# Minibinder swaps against a putative Bacillaceae (di)nucleoside polyphosphate hydrolase

The target was a putative (di)nucleoside polyphosphate hydrolase from Bacillaceae.

Target sequence: MKTRKAVGAIVTHKNRFLIVRKVTINTRMGKELQNGMWDFVKGGVEDEDETVEASMRRELLEETGSVAYTLKKRFNETISFAFPENIQTKIGYYNQITTMFHFEYVGDGKDLEANDKEINQICFVHEQALLSLLEHEESKEFVTRNRSQIISEK

Starting minibinder: QKKQVEMYPAIKRKGESVEELKKRGLKDFEEELKKKGIVLDSKWKVYMDVDEDGELNIVAIKKLPQ

The two are predicted to dock like this:
């Protein structure tokens, strides 16, 4: 049984966090519309990606239209979950492991454009709003555990 | 997926305090929402932050039933 590989980014700008509203999900049968779900930019690693950082930059470009991201770090900790057993047999994966990165957005905001096929909103929000918006508990837990590595206390 | 979200940006005016910016921004936000048929009632949580450059960001979040 295989592990599904993914990447995700916590992107900061002026102590605010990038969050996107995803309106599609990828399934084995193709893209499907869903009610909007707020999350970090995340996506699957593709065979054509040279590195996991390349995967992450490709997803950032695809979802936000921008390349203006400076890598701050690759976290040692990943986000992982096991698929339910009935799903495991259908998809051939036991679990998913998401490699997480911290990037700083260094653009001027004018290059940001939501990819209408996948997301419909791009926002930078303060931590309290971020935690209220994030729908996956593992994303909330990850940012909380790693907060000191991401933002400066004043 | 179970949330409605509205956002409003504003920039601090010369001589305006942070508290005056928040009051003005919220009032303007409420007027824009009214055009969409939205009233910020007790089902909405409202977050406001102002950065060092005087940029206000308002985020209003309503958890939808179901």
């Amino acid at each position: 049984m295989k592990t599904r590989k993914a990447v995700g980014a916590i992107v900061t700008h002026k102590n605010r966090f990038l969050i996107v509203r995803k309106v599609t999900i990828n399934t084995r049968m193709g893209k499907e519309l869903q009610n909007g779900m707020w999350d970090f930019v995340k996506g699957g690693v593709e065979d054509e990606d040279e590195t996991v950082e390349a995967s992450m930059r490709r997803e950032l470009l695809e979802e936000t239209g921008s390349v203006a991201y400076t890598l701050k770090k690759r976290f040692n900790e990943t986000i992982s979950f096991a698929f339910p057993e009935n799903i495991q047999t259908k998809i051939g994966y036991y679990n998913q492991i998401t490699t997480m990165f911290h990037f700083e957005y260094v653009g001027d905001g004018k290059d940001l454009e939501a990819n209408d096929k996948e997301i419909n909103q791009i926002c930078f929000v303060h931590e309290q709003a971020l935690l209220s918006l994030l729908e996956h508990e593992e994303s909330k837990e990850f940012v909380t555990r790693n907060r000191s590595q991401i933002i400066s206390e004043k | 997926q179970k949330k409605q979200v509205e956002m409003y940006p504003a920039i601090k005016r010369k001589g305006e305090s942070v508290e005056e910016l928040k009051k003005r921004g919220l009032k303007d936000f409420e007027e824009e929402l009214k055009k969409k048929g939205i009233v910020l009632d007790s089902k909405w949580k409202v977050y406001m932050d102002v950065d060092e450059d005087g940029e206000l960001n308002i985020v209003a979040i309503k958890k939808l039933p179901q």

All structures and outcomes here come from computed predictions, and no affinity was measured.

## Step 1: Y47F

The binder swap Y47F was predicted to be harmless, and the starting design remained the baseline. On the binder's second strand, Y47 lay against target helix residues Q128, A129 and S132 and hydrogen-bonded to S132. Phenylalanine lost that bond but kept the packing, suggesting that the ring mattered more than its hydroxyl.

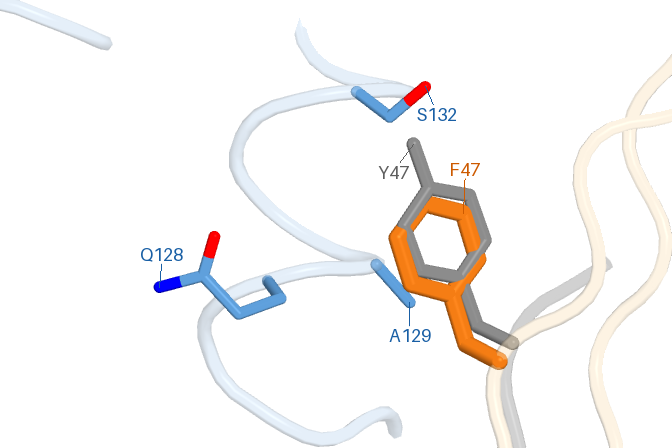
Y47F beside target Q128, A129 and S132, with the old side chain in gray, the new one in orange and target residues in blue. Throughout, dashed lines are the polar contacts of just the one model drawn; the discussion ignores those that don't recur across predictions.

## Step 2: K2R, D51E, E52D and I61L

Together, K2R, D51E, E52D and I61L ranked worse and were dropped. Binder loop residues K2 and E52 had made no stable contact, whereas D51 had formed a salt bridge with target R16, and I61 had rested on target S132 and L133. Each swap preserved charge or hydrophobicity, yet the variant could not be placed reliably, leaving the cause unclear.

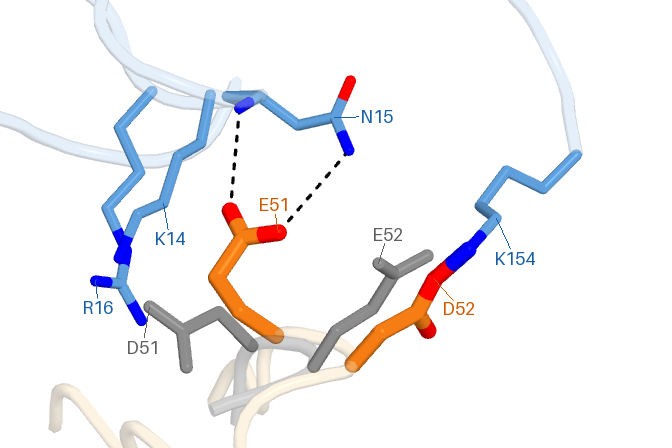
D51E and E52D with target K14, N15, R16 and K154.

## Step 3: E55L

Predicted binding was far weaker with E55L, which was rejected. On the binder's third strand, E55 had paired with target K14 and made a backbone hydrogen bond to target R16. The variant had no trustworthy pose, but replacing a carboxylate with a hydrocarbon probably suited this positively charged patch poorly.

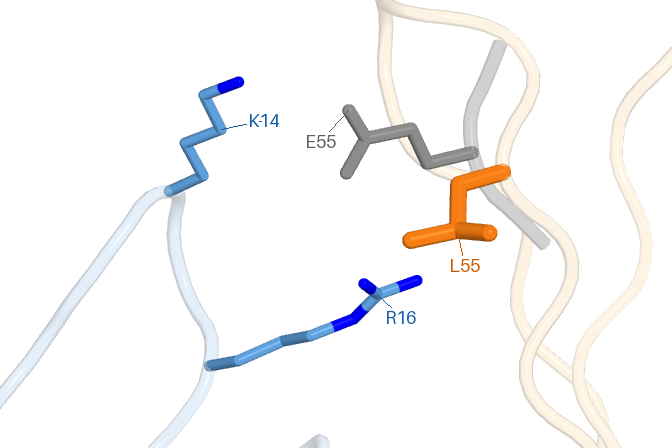
E55L near target K14 and R16.

## Step 4: N57Q

N57Q ranked far better and became the baseline. N57, on the binder's third strand, had only hydrogen-bonded to the backbone of target F124. Glutamine kept that bond, added hydrogen bonding to the backbone and side chain of target H126, and packed against target R16 and V125. Its extra methylene apparently carried the amide within reach of partners that asparagine missed.

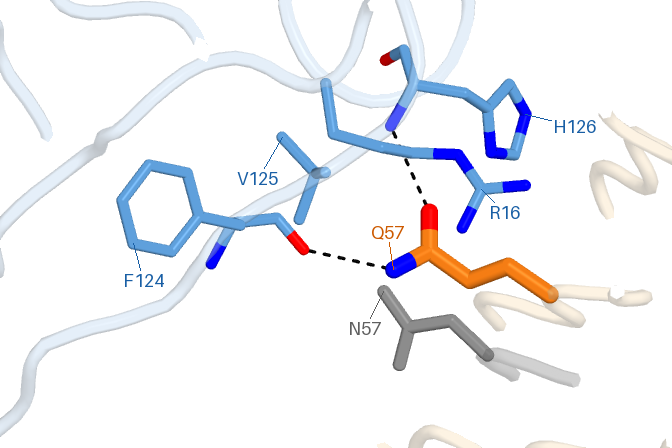
N57Q among target R16, F124, V125 and H126.

## Step 5: K3Y, M7N, M48R and V59L

The combination of K3Y, M7N, M48R and V59L was expected to hurt greatly and was discarded. In the baseline, binder K3 hydrogen-bonded to the backbone of target S132, while M7 packed on target C123 and V125. Binder V59 sat against target H126 and A129, and M48 only grazed H126. No dependable pose emerged. Making position 7 polar or crowding position 59 might have contributed, but neither was tested alone.

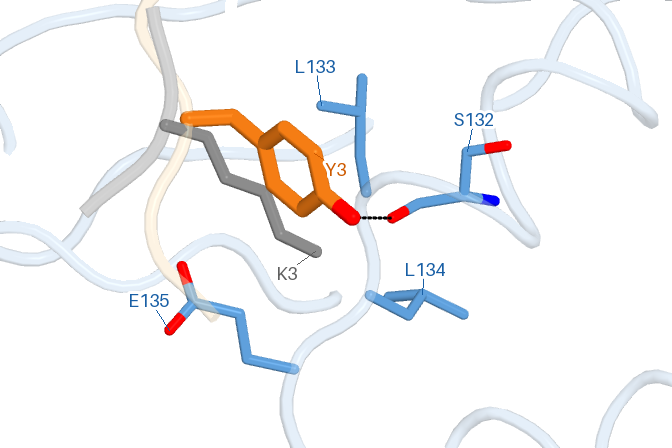
K3Y near target S132, L133, L134 and E135.

## Step 6: Q57L

Q57L underperformed by a wide margin in silico, so Q57 stayed. Leucine still packed on target V125 but lost the contact with target R16 and all hydrogen bonding to F124 and H126. Binder Y47 picked up packing on H126, evidently too little to compensate. The site seemed to need a polar tip that could satisfy the target's backbone.

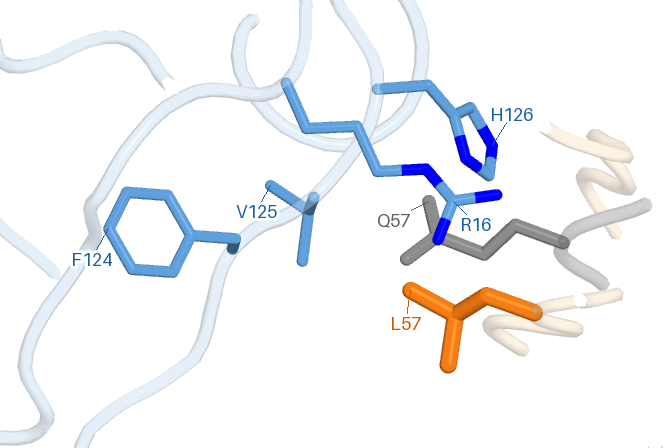
Q57L among target R16, F124, V125 and H126.

## Step 7: Q1R, D51E, E52D and V59A

Predicted binding was weaker with Q1R, D51E, E52D and V59A, and the baseline held. Binder E51 preserved the salt bridge to target R16, and positions 1 and 52 remained peripheral. Alanine at 59 only brushed target H126 and A129, where valine had packed, and binder I61 lost contact with target S132. Thinner packing on the helix may have outweighed new contacts with target L133 and K154, although no swap was isolated.

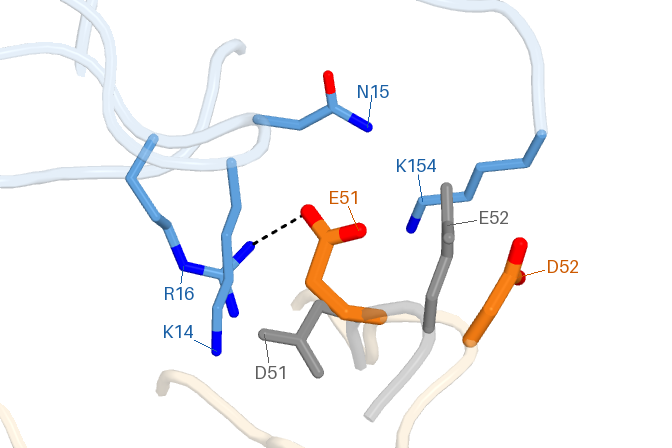
D51E and E52D beside target K14, N15, R16 and K154.

## Step 8: Y47F

Tried on the Q57 baseline, Y47F ranked about the same and was not adopted. The hydrogen bond to target S132 disappeared, while the ring kept its packing on Q128 and S132 and added A129. The hydroxyl again looked dispensable.

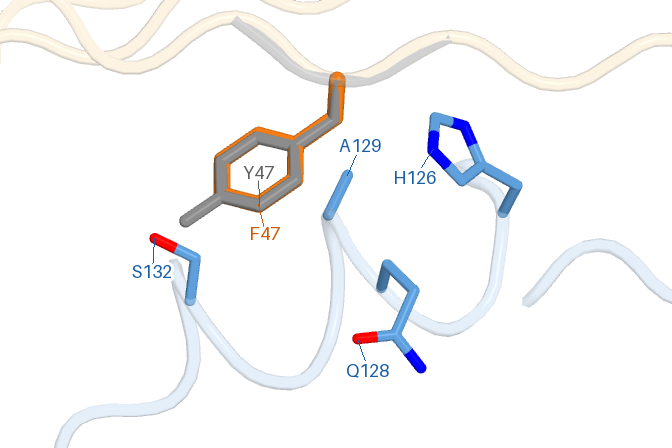
Y47F with target H126, Q128, A129 and S132.

## Step 9: K3P, M7L and D49S

K3P, M7L and D49S were jointly predicted to be very harmful and were set aside. Proline, a poor fit for most strands, lost K3's hydrogen bond to the target S132 backbone. Binder L7 reached target C123 but no longer V125, and S49 kept packing on target H126 but gave up the salt bridge to R16. Binder I61 also lost target S132. With losses spread so widely, no single swap could be blamed.

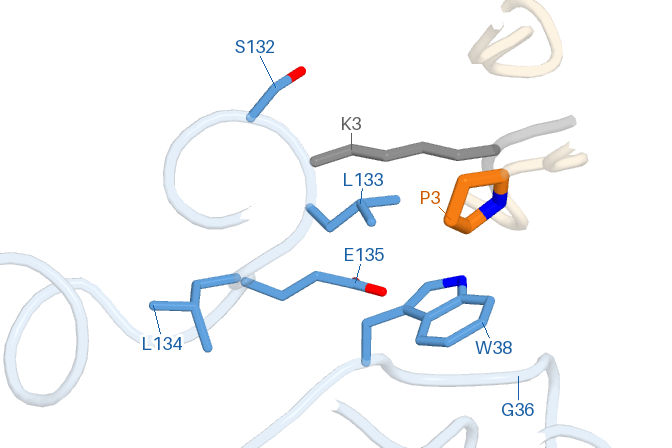
K3P near target G36, W38, S132, L133, L134 and E135.

## Step 10: M48E, D49K and E52K

The variant carrying M48E, D49K and E52K ranked worse and was not kept. Binder E48 remained marginal and K52 packed on target K154, while K49 replaced the salt bridge to target R16 with a like charge. Despite some new contacts with target H126, binder Q57 lost its bond to that side chain, E55 its backbone bond to R16, and I61 its packing on S132. Added positive charge near a basic surface may have unsettled the interface.

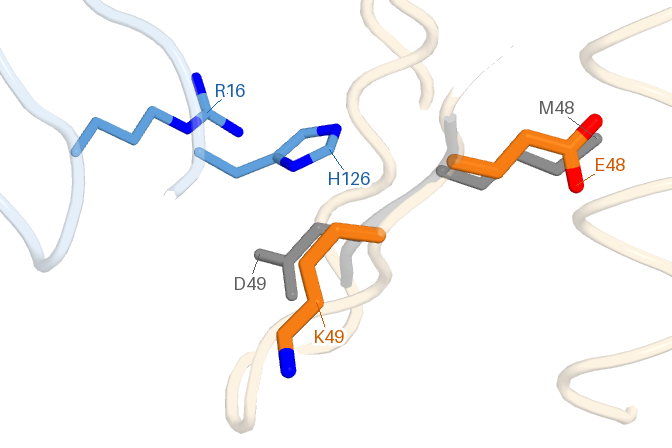
D49K and M48E with target R16 and H126.

## Step 11: Q1W

Q1W left predicted binding essentially unchanged, so the baseline kept Q1. At the binder's N-terminus, glutamine and tryptophan alike only skimmed target E135. The large ring apparently found no surface to settle against.

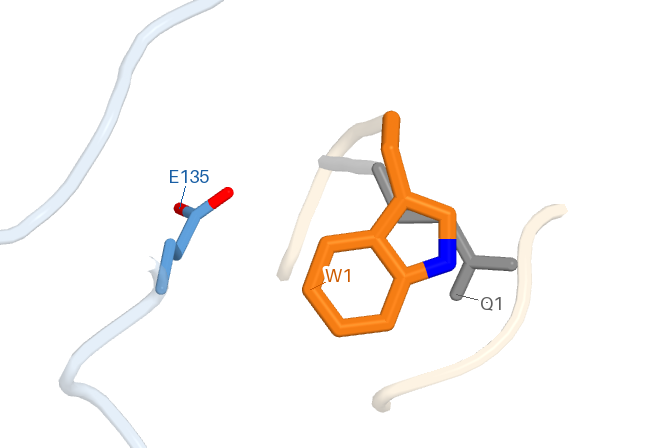
Q1W near target E135.

## Step 12: K3L, E30K, K43S and Y47F

With K3L, E30K, K43S and Y47F, the design outperformed the baseline in silico and replaced it. On the binder's first strand, L3 traded lysine's hydrogen bond to the target S132 backbone for packing on L133 and E135. Binder F47 covered target Q128, A129 and S132, while helix position 30 and loop position 43 made no lasting contact before or after. Since Y47F alone had been neutral, leucine's nonpolar contact was a plausible, though unproven, source of the gain.

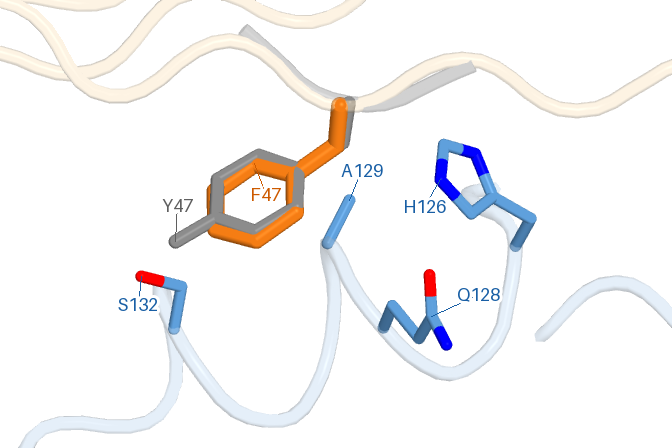
Y47F against target H126, Q128, A129 and S132.

## Step 13: M7I, D49H, L56E and Q57L

M7I, D49H, L56E and Q57L ranked far worse as a group and were abandoned. Binder M7 had packed on target C123 and V125, D49 had paired with target R16, and L56 had scarcely reached R16. The variant's placement was too uncertain to interpret. Q57L, which removed the amide bonded to target F124 and H126, had already been costly alone and may have been enough to explain the result.

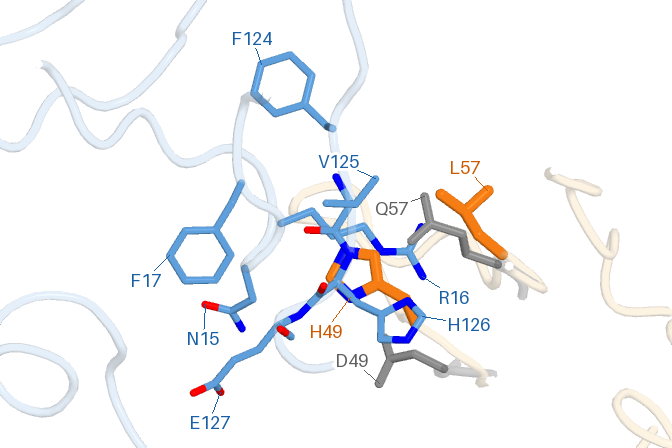
Q57L and D49H laid onto the earlier design's pose, with target N15, R16, F17, F124, V125, H126 and E127.

## Step 14: Q57M

Q57M was expected to hurt badly, and glutamine was retained. Methionine packed on target C123 instead of R16 and V125, with no hydrogen bonding to F124 or H126. Binder M7 shifted from target V125 to W38, and F47 gained contact with H126. Methionine has roughly glutamine's reach, so this result and Q57L both suggested that the amide was needed as well as the length.

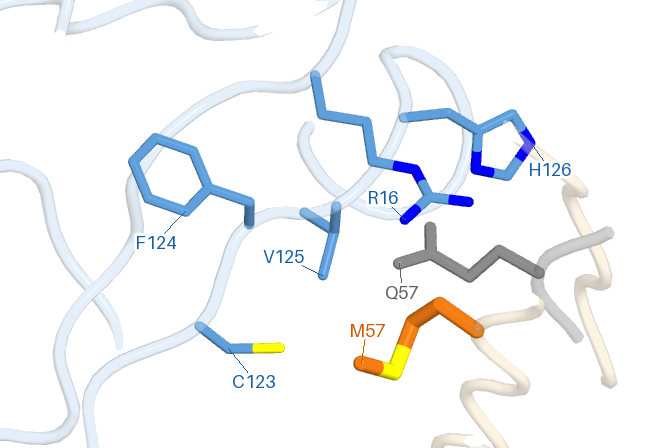
Q57M among target R16, C123, F124, V125 and H126.

## Step 15: D51Y

Predicted binding was much weaker with D51Y, which was discarded. At this position on the binder's second strand, tyrosine still packed on target R16, but a hydrogen bond replaced the salt bridge. Binder E55 also lost its salt bridge to target K14. A neutral, bulky ring appeared to be a poor substitute for a compact acid here.

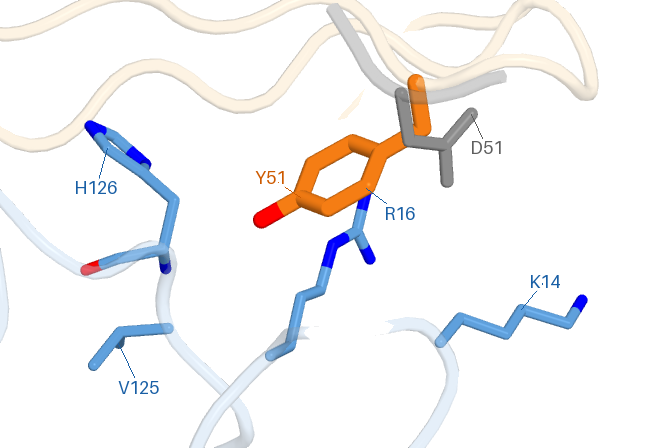
D51Y near target K14, R16, V125 and H126.

## Step 16: K2R, P9Y and D28N

K2R, P9Y and D28N were together predicted to be helpful and formed the new baseline. None of these binder positions had touched the target consistently. Now R2 brushed target N35 and Y9 grazed target R16 and F124, while N28 still made no stable contact. Binder E55 switched its salt bridge from target K14 to R16, and D49 lost its salt bridge and backbone bond to R16. These contacts did not clearly explain the gain. Removing proline might have steadied the first strand, but P9Y was not tested separately.

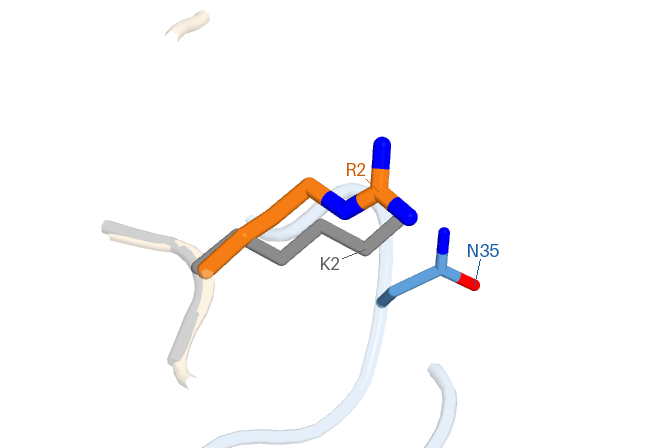
K2R near target N35.

## Step 17: V5A, V59N and I61V

The set V5A, V59N and I61V ranked far worse and was rejected. Binder V5 had packed on target W38 and L133, V59 on A129, and I61 on S132 and L133. The variant yielded no reliable pose. Shrinking two side chains and making another polar probably eroded this largely hydrophobic patch, though their separate effects were unknown.

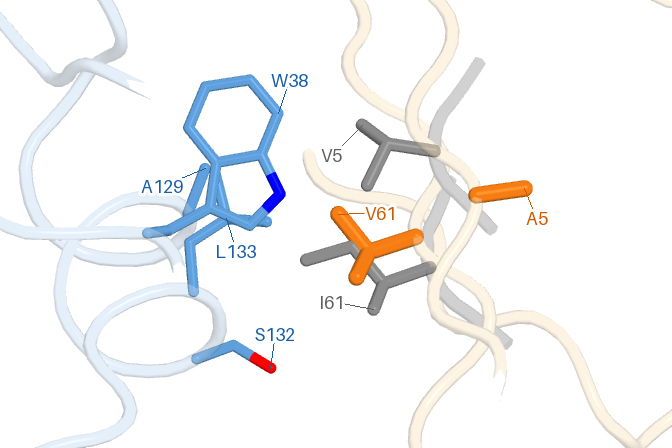
V5A and I61V laid onto the earlier design's pose, with target W38, A129, S132 and L133.

## Step 18: Q1M, L3Y and D49F

Q1M, L3Y and D49F underperformed heavily in silico, leaving the baseline in place. Binder Q1 had only fleeting contact with target G36 and E135, whereas L3 packed on target L133 and E135, and D49 on H126. The complex could not be modelled with confidence. Aromatic rings may have been too bulky at 3 or 49, and step 5 had also included tyrosine at 3, but both times other swaps obscured its effect.

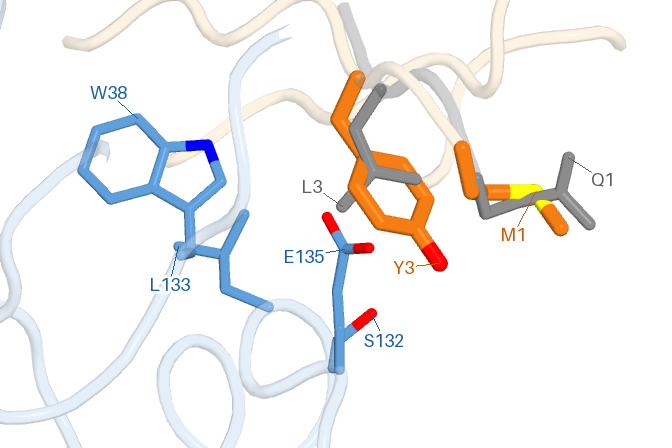
L3Y and Q1M near target W38, S132, L133 and E135.

## Step 19: F47N, D49P and L56I

F47N, D49P and L56I were expected to hurt severely and were not carried forward. Binder N47 made only glancing contact with target Q128, A129 and S132, which the ring had covered. P49 packed on target H126 and Q128, and I56 lost leucine's faint contact with R16. Binder V5 came off target W38, while D51 lost its packing on R16 and E55 its backbone bond to it. Losing the ring and putting proline in a strand were both plausible causes.

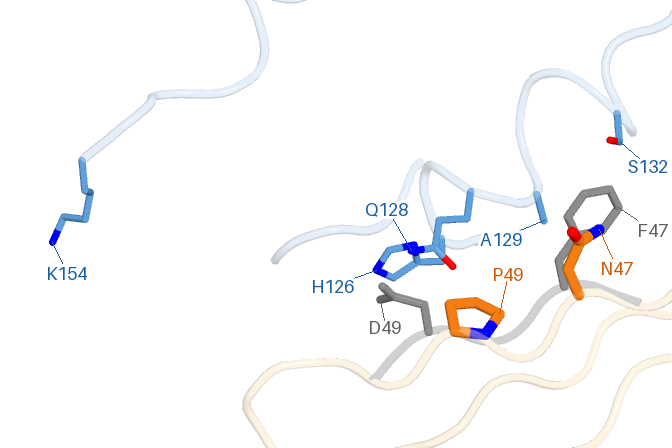
F47N and D49P with target H126, Q128, A129, S132 and K154.

## What the predictions favored

The best design came from step 16 and ranked far better than the start, with a confidently predicted interface. It carried K2R, K3L, P9Y, D28N, E30K, K43S, Y47F and N57Q.

Final minibinder: QRLQVEMYYAIKRKGESVEELKKRGLKNFKEELKKKGIVLDSSWKVFMDVDEDGELQIVAIKKLPQ

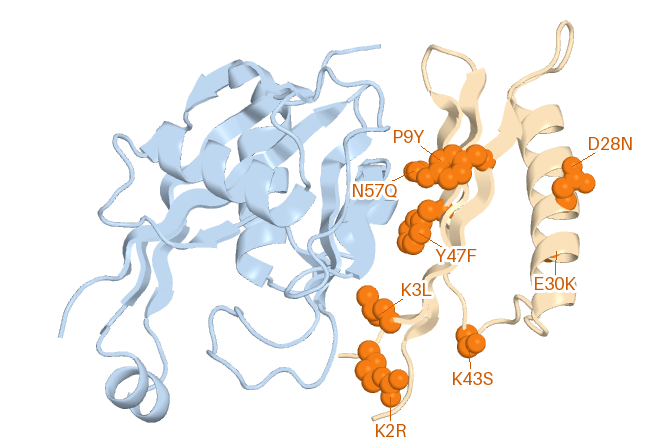
The whole final complex, with the target in pale blue, the binder in pale orange and side chains that differ from the start as orange spheres.

The clearest predicted preference was for glutamine at binder position 57, long and polar enough to hydrogen-bond with target F124 and H126. Asparagine, leucine and methionine all ranked far below it.

Facing target K14 and R16, the predictions favored acids. Binder D51 and E55 paired with R16, and D53 with K14. Neutral swaps at 51 or 55 were each very costly. Binder D49 ended up only packing on target H126, so its salt bridge seemed less essential, although every group that replaced it ranked worse.

Nonpolar side chains carried the rest of the interface. Binder L3, V5 and I61 gathered around target L133, with V5 also on W38, while M7 covered C123 and V125, and V59 met A129. At binder position 47, either tyrosine or phenylalanine served against the target helix, and position 1 tolerated tryptophan without benefit.

On the weaker evidence of grouped swaps, the predictions favored avoiding smaller or polar replacements for V5, M7, F47, V59 and I61, tyrosine at 3, prolines in the contacting strands, and added positive charge near target R16.